# Nanobody mutants against a Sphingomonas MPN domain-containing protein

The target is an MPN domain-containing protein from Sphingomonas: MCHVHGVSSHHLILTGADRKRLQSPEDIRDILDKSFARSAFETIHIFHLDSDRHLLGRSVMGSEHEGEVELPIRRIIGEALELGSSMIVIAHNHPSGDPSPSRADQLATKKLADIARALDIRLLDHMILAGDHSYSFAESGLL

The starting binder is a nanobody, numbered sequentially along its chain: QVQLQESGGGLVQPGGSLRLSCAASGTLVSSSAMGWYRQAPGKERELVASITILGRTNYAESVEGRFTISRDNVKNTLYLQMNSLKPEDTAMYYCRDFRSGSWGQGTQVTVSS

Backbone model:
Amino acid sequence: MCHVHGVSSHHLILTGADRKRLQSPEDIRDILDKSFARSAFETIHIFHLDSDRHLLGRSVMGSEHEGEVELPIRRIIGEALELGSSMIVIAHNHPSGDPSPSRADQLATKKLADIARALDIRLLDHMILAGDHSYSFAESGLL
Amino acid sequence: QVQLQESGGGLVQPGGSLRLSCAASGTLVSSSAMGWYRQAPGKERELVASITILGRTNYAESVEGRFTISRDNVKNTLYLQMNSLKPEDTAMYYCRDFRSGSWGQGTQVTVSS
Repeated sequence: MCHVHGVSSHHLILTGADRKRLQSPEDIRDILDKSFARSAFETIHIFHLDSDRHLLGRSVMGSEHEGEVELPIRRIIGEALELGSSMIVIAHNHPSGDPSPSRADQLATKKLADIARALDIRLLDHMILAGDHSYSFAESGLL
Repeated sequence: QVQLQESGGGLVQPGGSLRLSCAASGTLVSSSAMGWYRQAPGKERELVASITILGRTNYAESVEGRFTISRDNVKNTLYLQMNSLKPEDTAMYYCRDFRSGSWGQGTQVTVSS
């Protein structure tokens, strides 16, 4: 059964804090609570940026229905188009404590990057946080 | 080609109000994600308010409750209503169309007694 609230869970978190540019992975970690990396559930955060890397909005999506959260490419692109994003950054956590991307993570990230690029949107990075460790697709050359 | 022209800035006393206008051509404000930025002397330009294509708004914490972004689709104009102005709001204000990345020329707001 397709629940309407699952389709309508577009929760854009438009922050009230004065925002600096998001220029490095450290800026992303500063926004994310330290408990994010140690959460028992996978959640995905999407950071939408203008062409100067000012934050336009943030989305949070979780796996309340399933164990592993799939990258919701259509929703991410739809949000980016609504907000007028030029750039996006994705971060999610691995409850296992292992920040290594799964095969599914790798395939979905490449697909998202390709689709975004065709729409003049740049996927700057996909970060995976797990405990005290992290993985960056951009630093690993996979973007 | 997207062109944006700001107006409505000026000198105002603390506690006063101003309404900034951004007249647009080459794009429709009704279908654009747009924002107002400000740049104070010696500081980086910062986003203070934005409106999405669907009309959702966002505000910097420093202006929340005092500033309101809106648009008039008939006049193809974006507005920033600024109430309860403080000296800290003194800056050059710019509007921006996020899709094109186009900026206006800016309008100066000066809040001083």

Nothing here is measured in a lab: the structures and outcomes are all computer predictions.

## L54R and N58T

Q: In the binder's CDR2 loop, Leu54 rests against target Glu82, while Asn58 touches target Leu14 and hydrogen-bonds to the Thr15 backbone. How does a mutant with L54R and N58T fare?

A: It ranks far below the starting design, which remains the incumbent. No reliable complex is predicted, and neither replacement can be blamed alone.

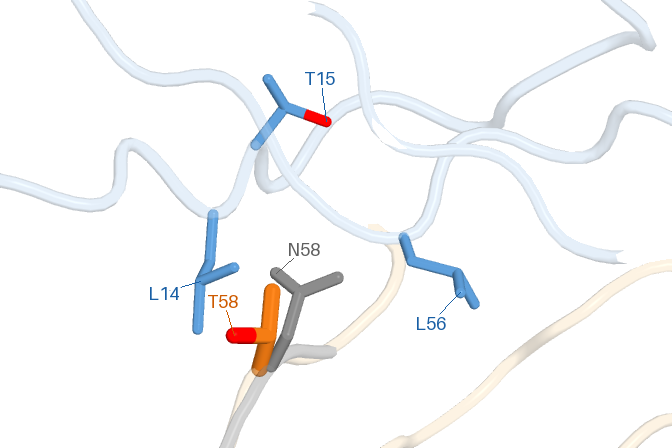
N58T is overlaid on the earlier pose near target Leu14, Thr15 and Leu56, with the old side chain gray, the new one orange and target residues blue. These views use one predicted model apiece and draw its polar contacts as dashes; the description keeps to bonds found in a majority of the models.

## T52Q and R96N

Q: Binder Thr52 in CDR2 hydrogen-bonds to target Glu82. Arg96 in CDR3 forms salt bridges with target Asp50 and Asp52 and a hydrogen bond with Ser51. What do T52Q and R96N do?

A: Predicted binding is much weaker, and the nanobody's placement becomes uncertain. Disturbing either polar site could be responsible.

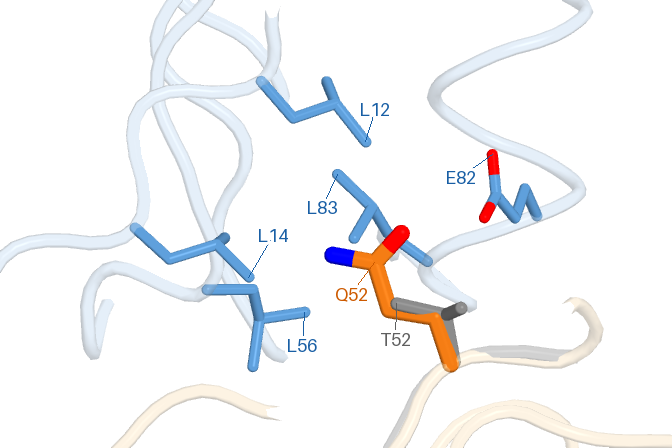
T52Q is overlaid on the earlier pose near target Glu82 and Leu83.

## L54A

Q: What if L54A alone shortens the CDR2 leucine lying against target Glu82?

A: The mutant ranks far lower and has no dependable pose. Leucine probably covers the hydrocarbon part of the glutamate, which alanine may be too short to reach.

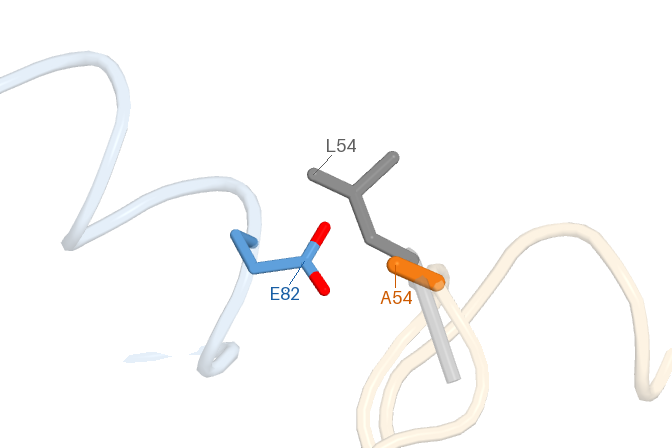
L54A is shown beside target Glu82.

## R96S and F98L

Q: In CDR3, Arg96 pairs with the target's aspartates, and Phe98 contacts target Leu56 and Gly84. How do R96S and F98L fare together?

A: They weaken predicted binding greatly, leaving no trustworthy contacts to inspect. The lost charge is a plausible cause, but the leucine's effect cannot be separated from it.

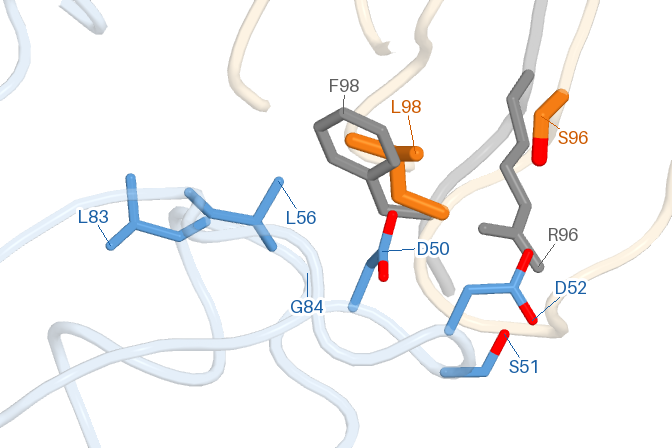
R96S and F98L appear with target Asp50, Asp52, Leu56 and Gly84.

## L54N and N58W

Q: L54N puts a polar group at the binder position touching target Glu82, and N58W adds bulk beside target Leu14 and Thr15. What follows?

A: The mutant falls far below the incumbent, with no clear binding arrangement. Lost nonpolar contact, crowding by tryptophan, or both could explain it.

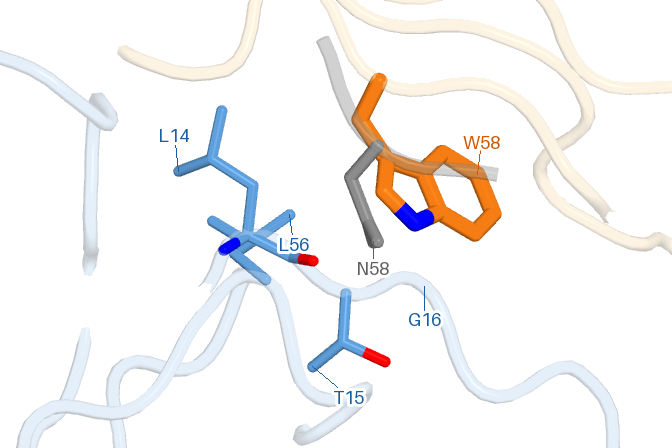
N58W is shown near target Leu14, Thr15, Gly16 and Leu56.

## R96Y

Q: What happens when R96Y puts an aromatic ring in place of the CDR3 arginine facing target Asp50, Ser51 and Asp52?

A: Predicted binding is far weaker, and the pose is unreliable. Tyrosine can donate a hydrogen bond, but the two aspartates probably call for a positive charge.

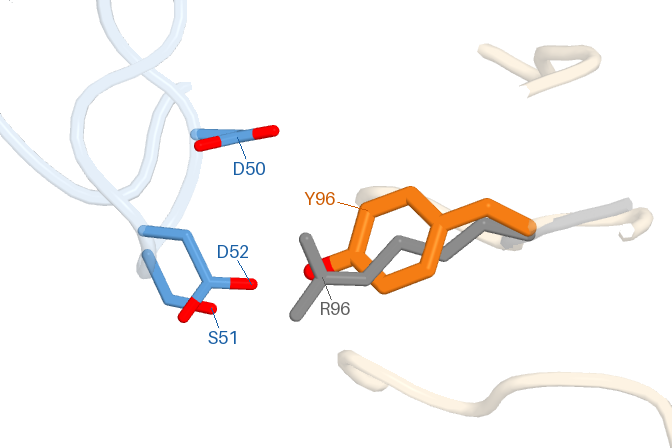
R96Y is overlaid on the earlier pose near target Asp50, Ser51 and Asp52.

## R96S

Q: How does R96S do alone, with a small polar residue replacing the arginine at that same acidic patch?

A: It ranks much lower and yields no convincing complex. Serine, like asparagine and tyrosine, is neutral, so the result fits a need for the salt bridges.

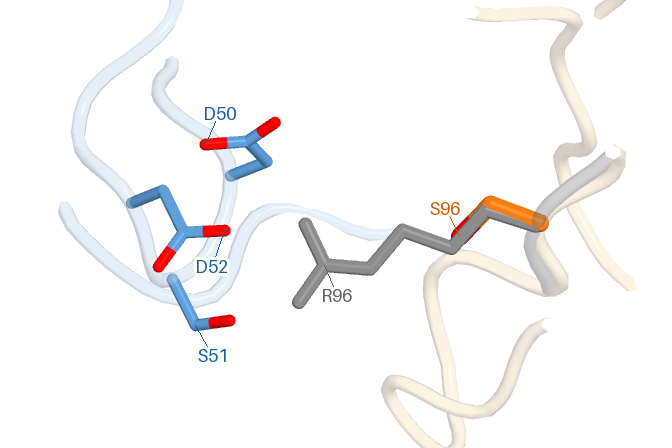
R96S is overlaid on the earlier pose beside target Asp50, Ser51 and Asp52.

## I53R

Q: Ile53 in CDR2 leans on target Glu82, and their backbones share a hydrogen bond. What is the effect of I53R?

A: Predicted binding drops steeply, and the nanobody cannot be placed with confidence. Although arginine complements glutamate's charge, the branched isoleucine may be better at holding the loop in shape.

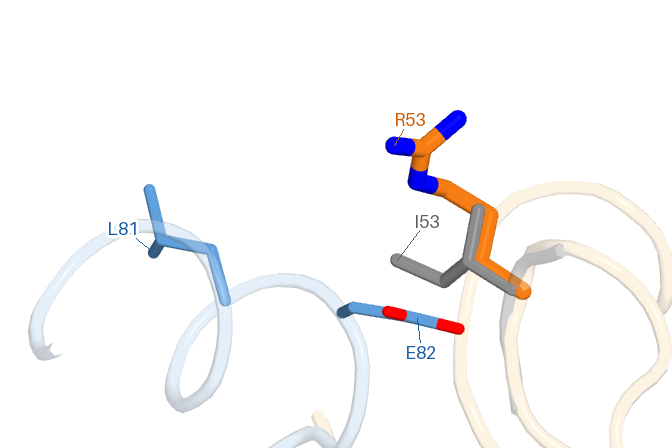
I53R is overlaid on the earlier pose near target Leu81 and Glu82.

## R56L

Q: Binder Arg56 in CDR2 forms a salt bridge with target Glu82. Where does R56L rank?

A: Far below the incumbent. No dependable pose emerges, but leucine cannot form a salt bridge, which likely explains the loss.

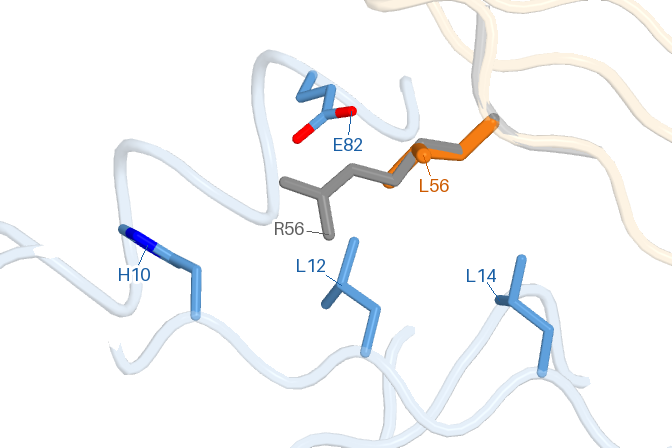
R56L is overlaid on the earlier pose near target Leu12, Leu14 and Glu82.

## A33S and I53R

Q: Ala33 in CDR1 touches target Leu83, and Ile53 in CDR2 meets target Glu82. What comes of combining A33S with I53R?

A: Binding is predicted to be much weaker, with the geometry uncertain. Since I53R alone causes a large drop, this says little about serine.

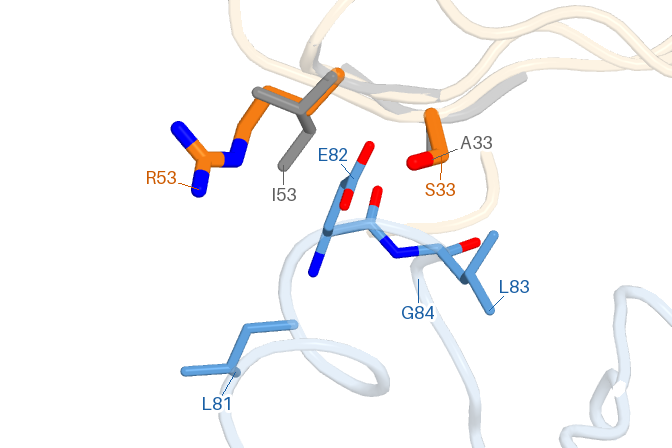
A33S and I53R are overlaid on the earlier pose along target Leu81 to Gly84.

## F98I

Q: Phe98 in CDR3 sits against target Leu56 and Gly84. What does F98I do?

A: Predicted binding is stronger, and this mutant becomes the incumbent. Ile98 keeps both contacts. Elsewhere, binder Arg56 now touches target Leu14, and binder Asn58 gains a hydrogen bond to the target's Leu56 backbone. A smaller hydrophobic side chain may let the surfaces settle closer together.

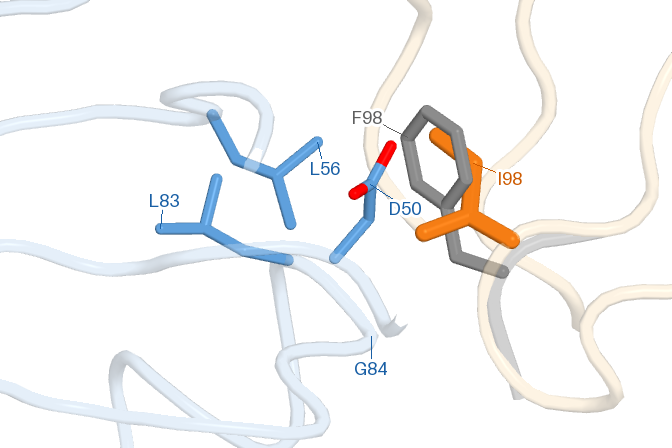
F98I is shown among target Asp50, Leu56, Leu83 and Gly84.

## N58M and Y59E

Q: In the incumbent's CDR2, Asn58 contacts target Leu14 and hydrogen-bonds to Arg19 and the backbones of Leu14, Gly16 and Leu56. Binder Tyr59 only grazes target Leu14, Gly16 and Arg19. How do N58M and Y59E fare?

A: The mutant ranks higher, and both replacements carry forward. Met58 keeps the Leu14 contact without the hydrogen bonds, while Glu59 just brushes Leu14 and Gly16. These contacts do not explain the gain, and neither replacement can take sole credit.

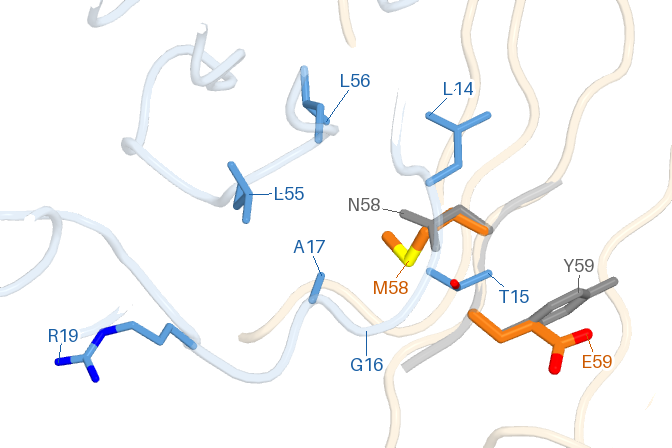
N58M and Y59E appear near target Leu14, Gly16 and Arg19.

## M58G

Q: Binder Met58 rests on target Leu14. What if M58G removes its side chain?

A: Predicted binding strengthens, making this the incumbent. Gly58 has only glancing contact with target Leu14, Thr15 and Arg19, and binder Arg56 loses its Leu14 contact. Glycine may relieve crowding or backbone strain, though the contacts alone give no explanation.

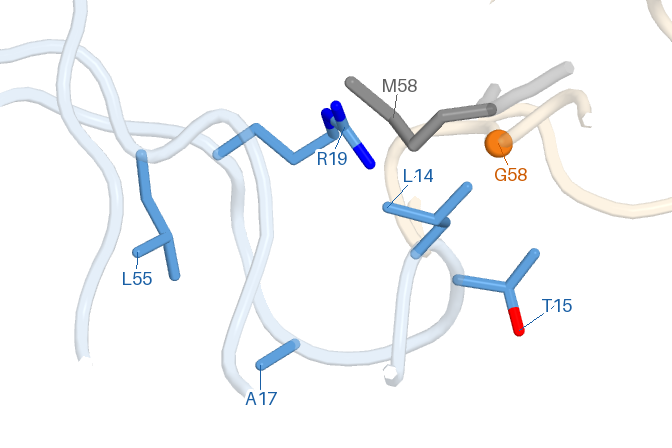
M58G is shown near target Leu14, Thr15 and Arg19.

## I53R and G58D

Q: In CDR2, Ile53 lies against target Glu82, and Gly58 skims target Leu14, Thr15 and Arg19. What do I53R and G58D bring?

A: A far lower rank, so the incumbent stays. Arg53 keeps the Glu82 contacts and hydrogen-bonds to the target's Leu81 backbone. Asp58 touches target Leu14 and bonds to the Gly16 backbone. However, binder Glu44, Leu47 and Arg99 lose their respective contacts with target Arg21, Leu56 and Ser85. Those losses may outweigh the local gains, and I53R is a suspect given its earlier result alone.

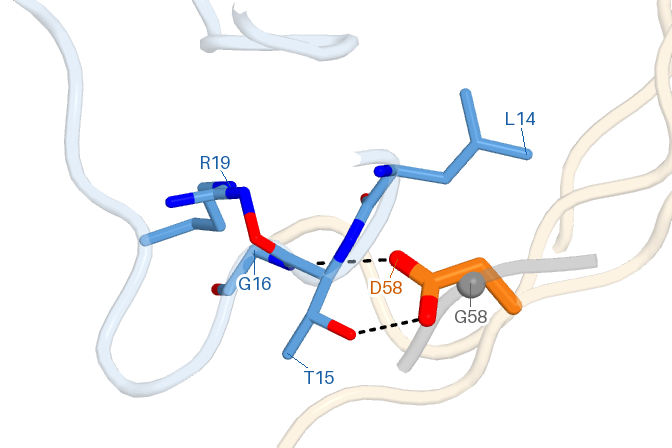
G58D is shown with target Leu14, Thr15, Gly16 and Arg19.

## R99Y

Q: Arg99 in CDR3 contacts target Gly84 and Asp120 and hydrogen-bonds to the backbones of Ser85, Leu119 and Asp120. How does R99Y compare?

A: Predicted binding is much weaker, and the replacement is dropped. Tyr99 still touches Gly84 and bonds to the target's Leu81 backbone, but its hydroxyl probably cannot replace arginine's network of hydrogen bonds.

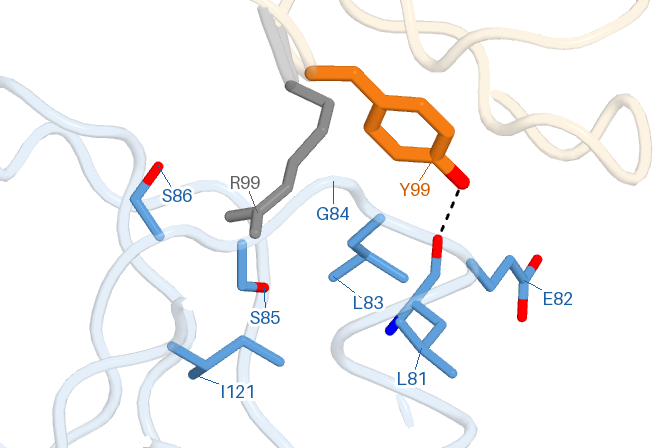
R99Y appears near target Leu81, Gly84 and Ser85.

## S50G

Q: Binder Ser50 in CDR2 hydrogen-bonds to target Arg19. What is the result of S50G?

A: The mutant ranks far lower and is not kept. Gly50 makes no steady target contact, and the pose shifts: binder Tyr37, Thr52 and Arg99 lose their packing against target His54, Leu83 and Gly84, respectively. The serine hydroxyl seems to help orient the whole nanobody.

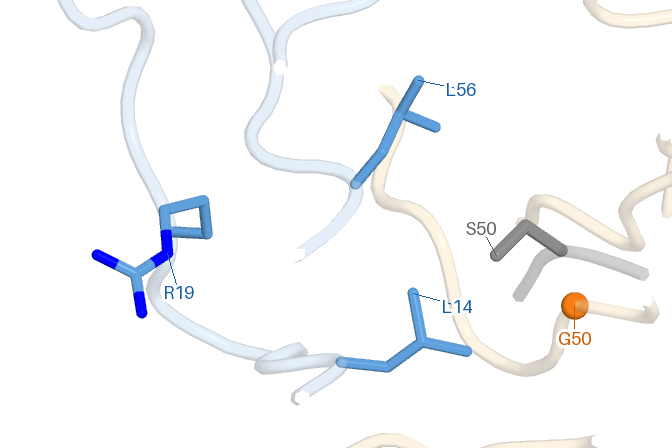
S50G is shown near target Leu14, Arg19 and Leu56.

## What this target wants from a binder

The best design carries N58G (by way of methionine), Y59E and F98I. It ranks far above the start, and its interface is predicted with confidence.

Its sequence is: QVQLQESGGGLVQPGGSLRLSCAASGTLVSSSAMGWYRQAPGKERELVASITILGRTGEAESVEGRFTISRDNVKNTLYLQMNSLKPEDTAMYYCRDIRSGSWGQGTQVTVSS

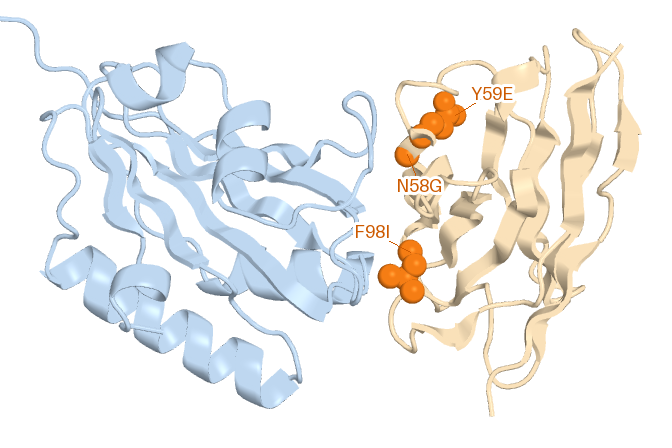
The final complex shows the target in pale blue and the binder in pale orange, with side chains that differ from the start as orange spheres.

The predictions favor a binder that engages both of the target's acidic sites. Binder Arg96 supplies positive charge to target Asp50 and Asp52. Around target Glu82, CDR2 provides a salt bridge from Arg56, nonpolar packing from Ile53 and Leu54, and a hydrogen bond from Thr52, which is never tested alone. Also favored are the hydrogen bonds from binder Ser50 to target Arg19 and from binder Arg99 to the target backbone.

At binder position 98, isoleucine is preferred to phenylalanine against target Leu56 and Gly84. At position 58, glycine is preferred to methionine, while the separate contribution of Glu59 is unknown.

The predictions argue against neutral replacements for binder Arg56, Arg96 or Arg99, against trimming Ser50 or Leu54, and against arginine at position 53. Added contacts at a replaced residue are a poor guide by themselves, because others can be lost across the interface.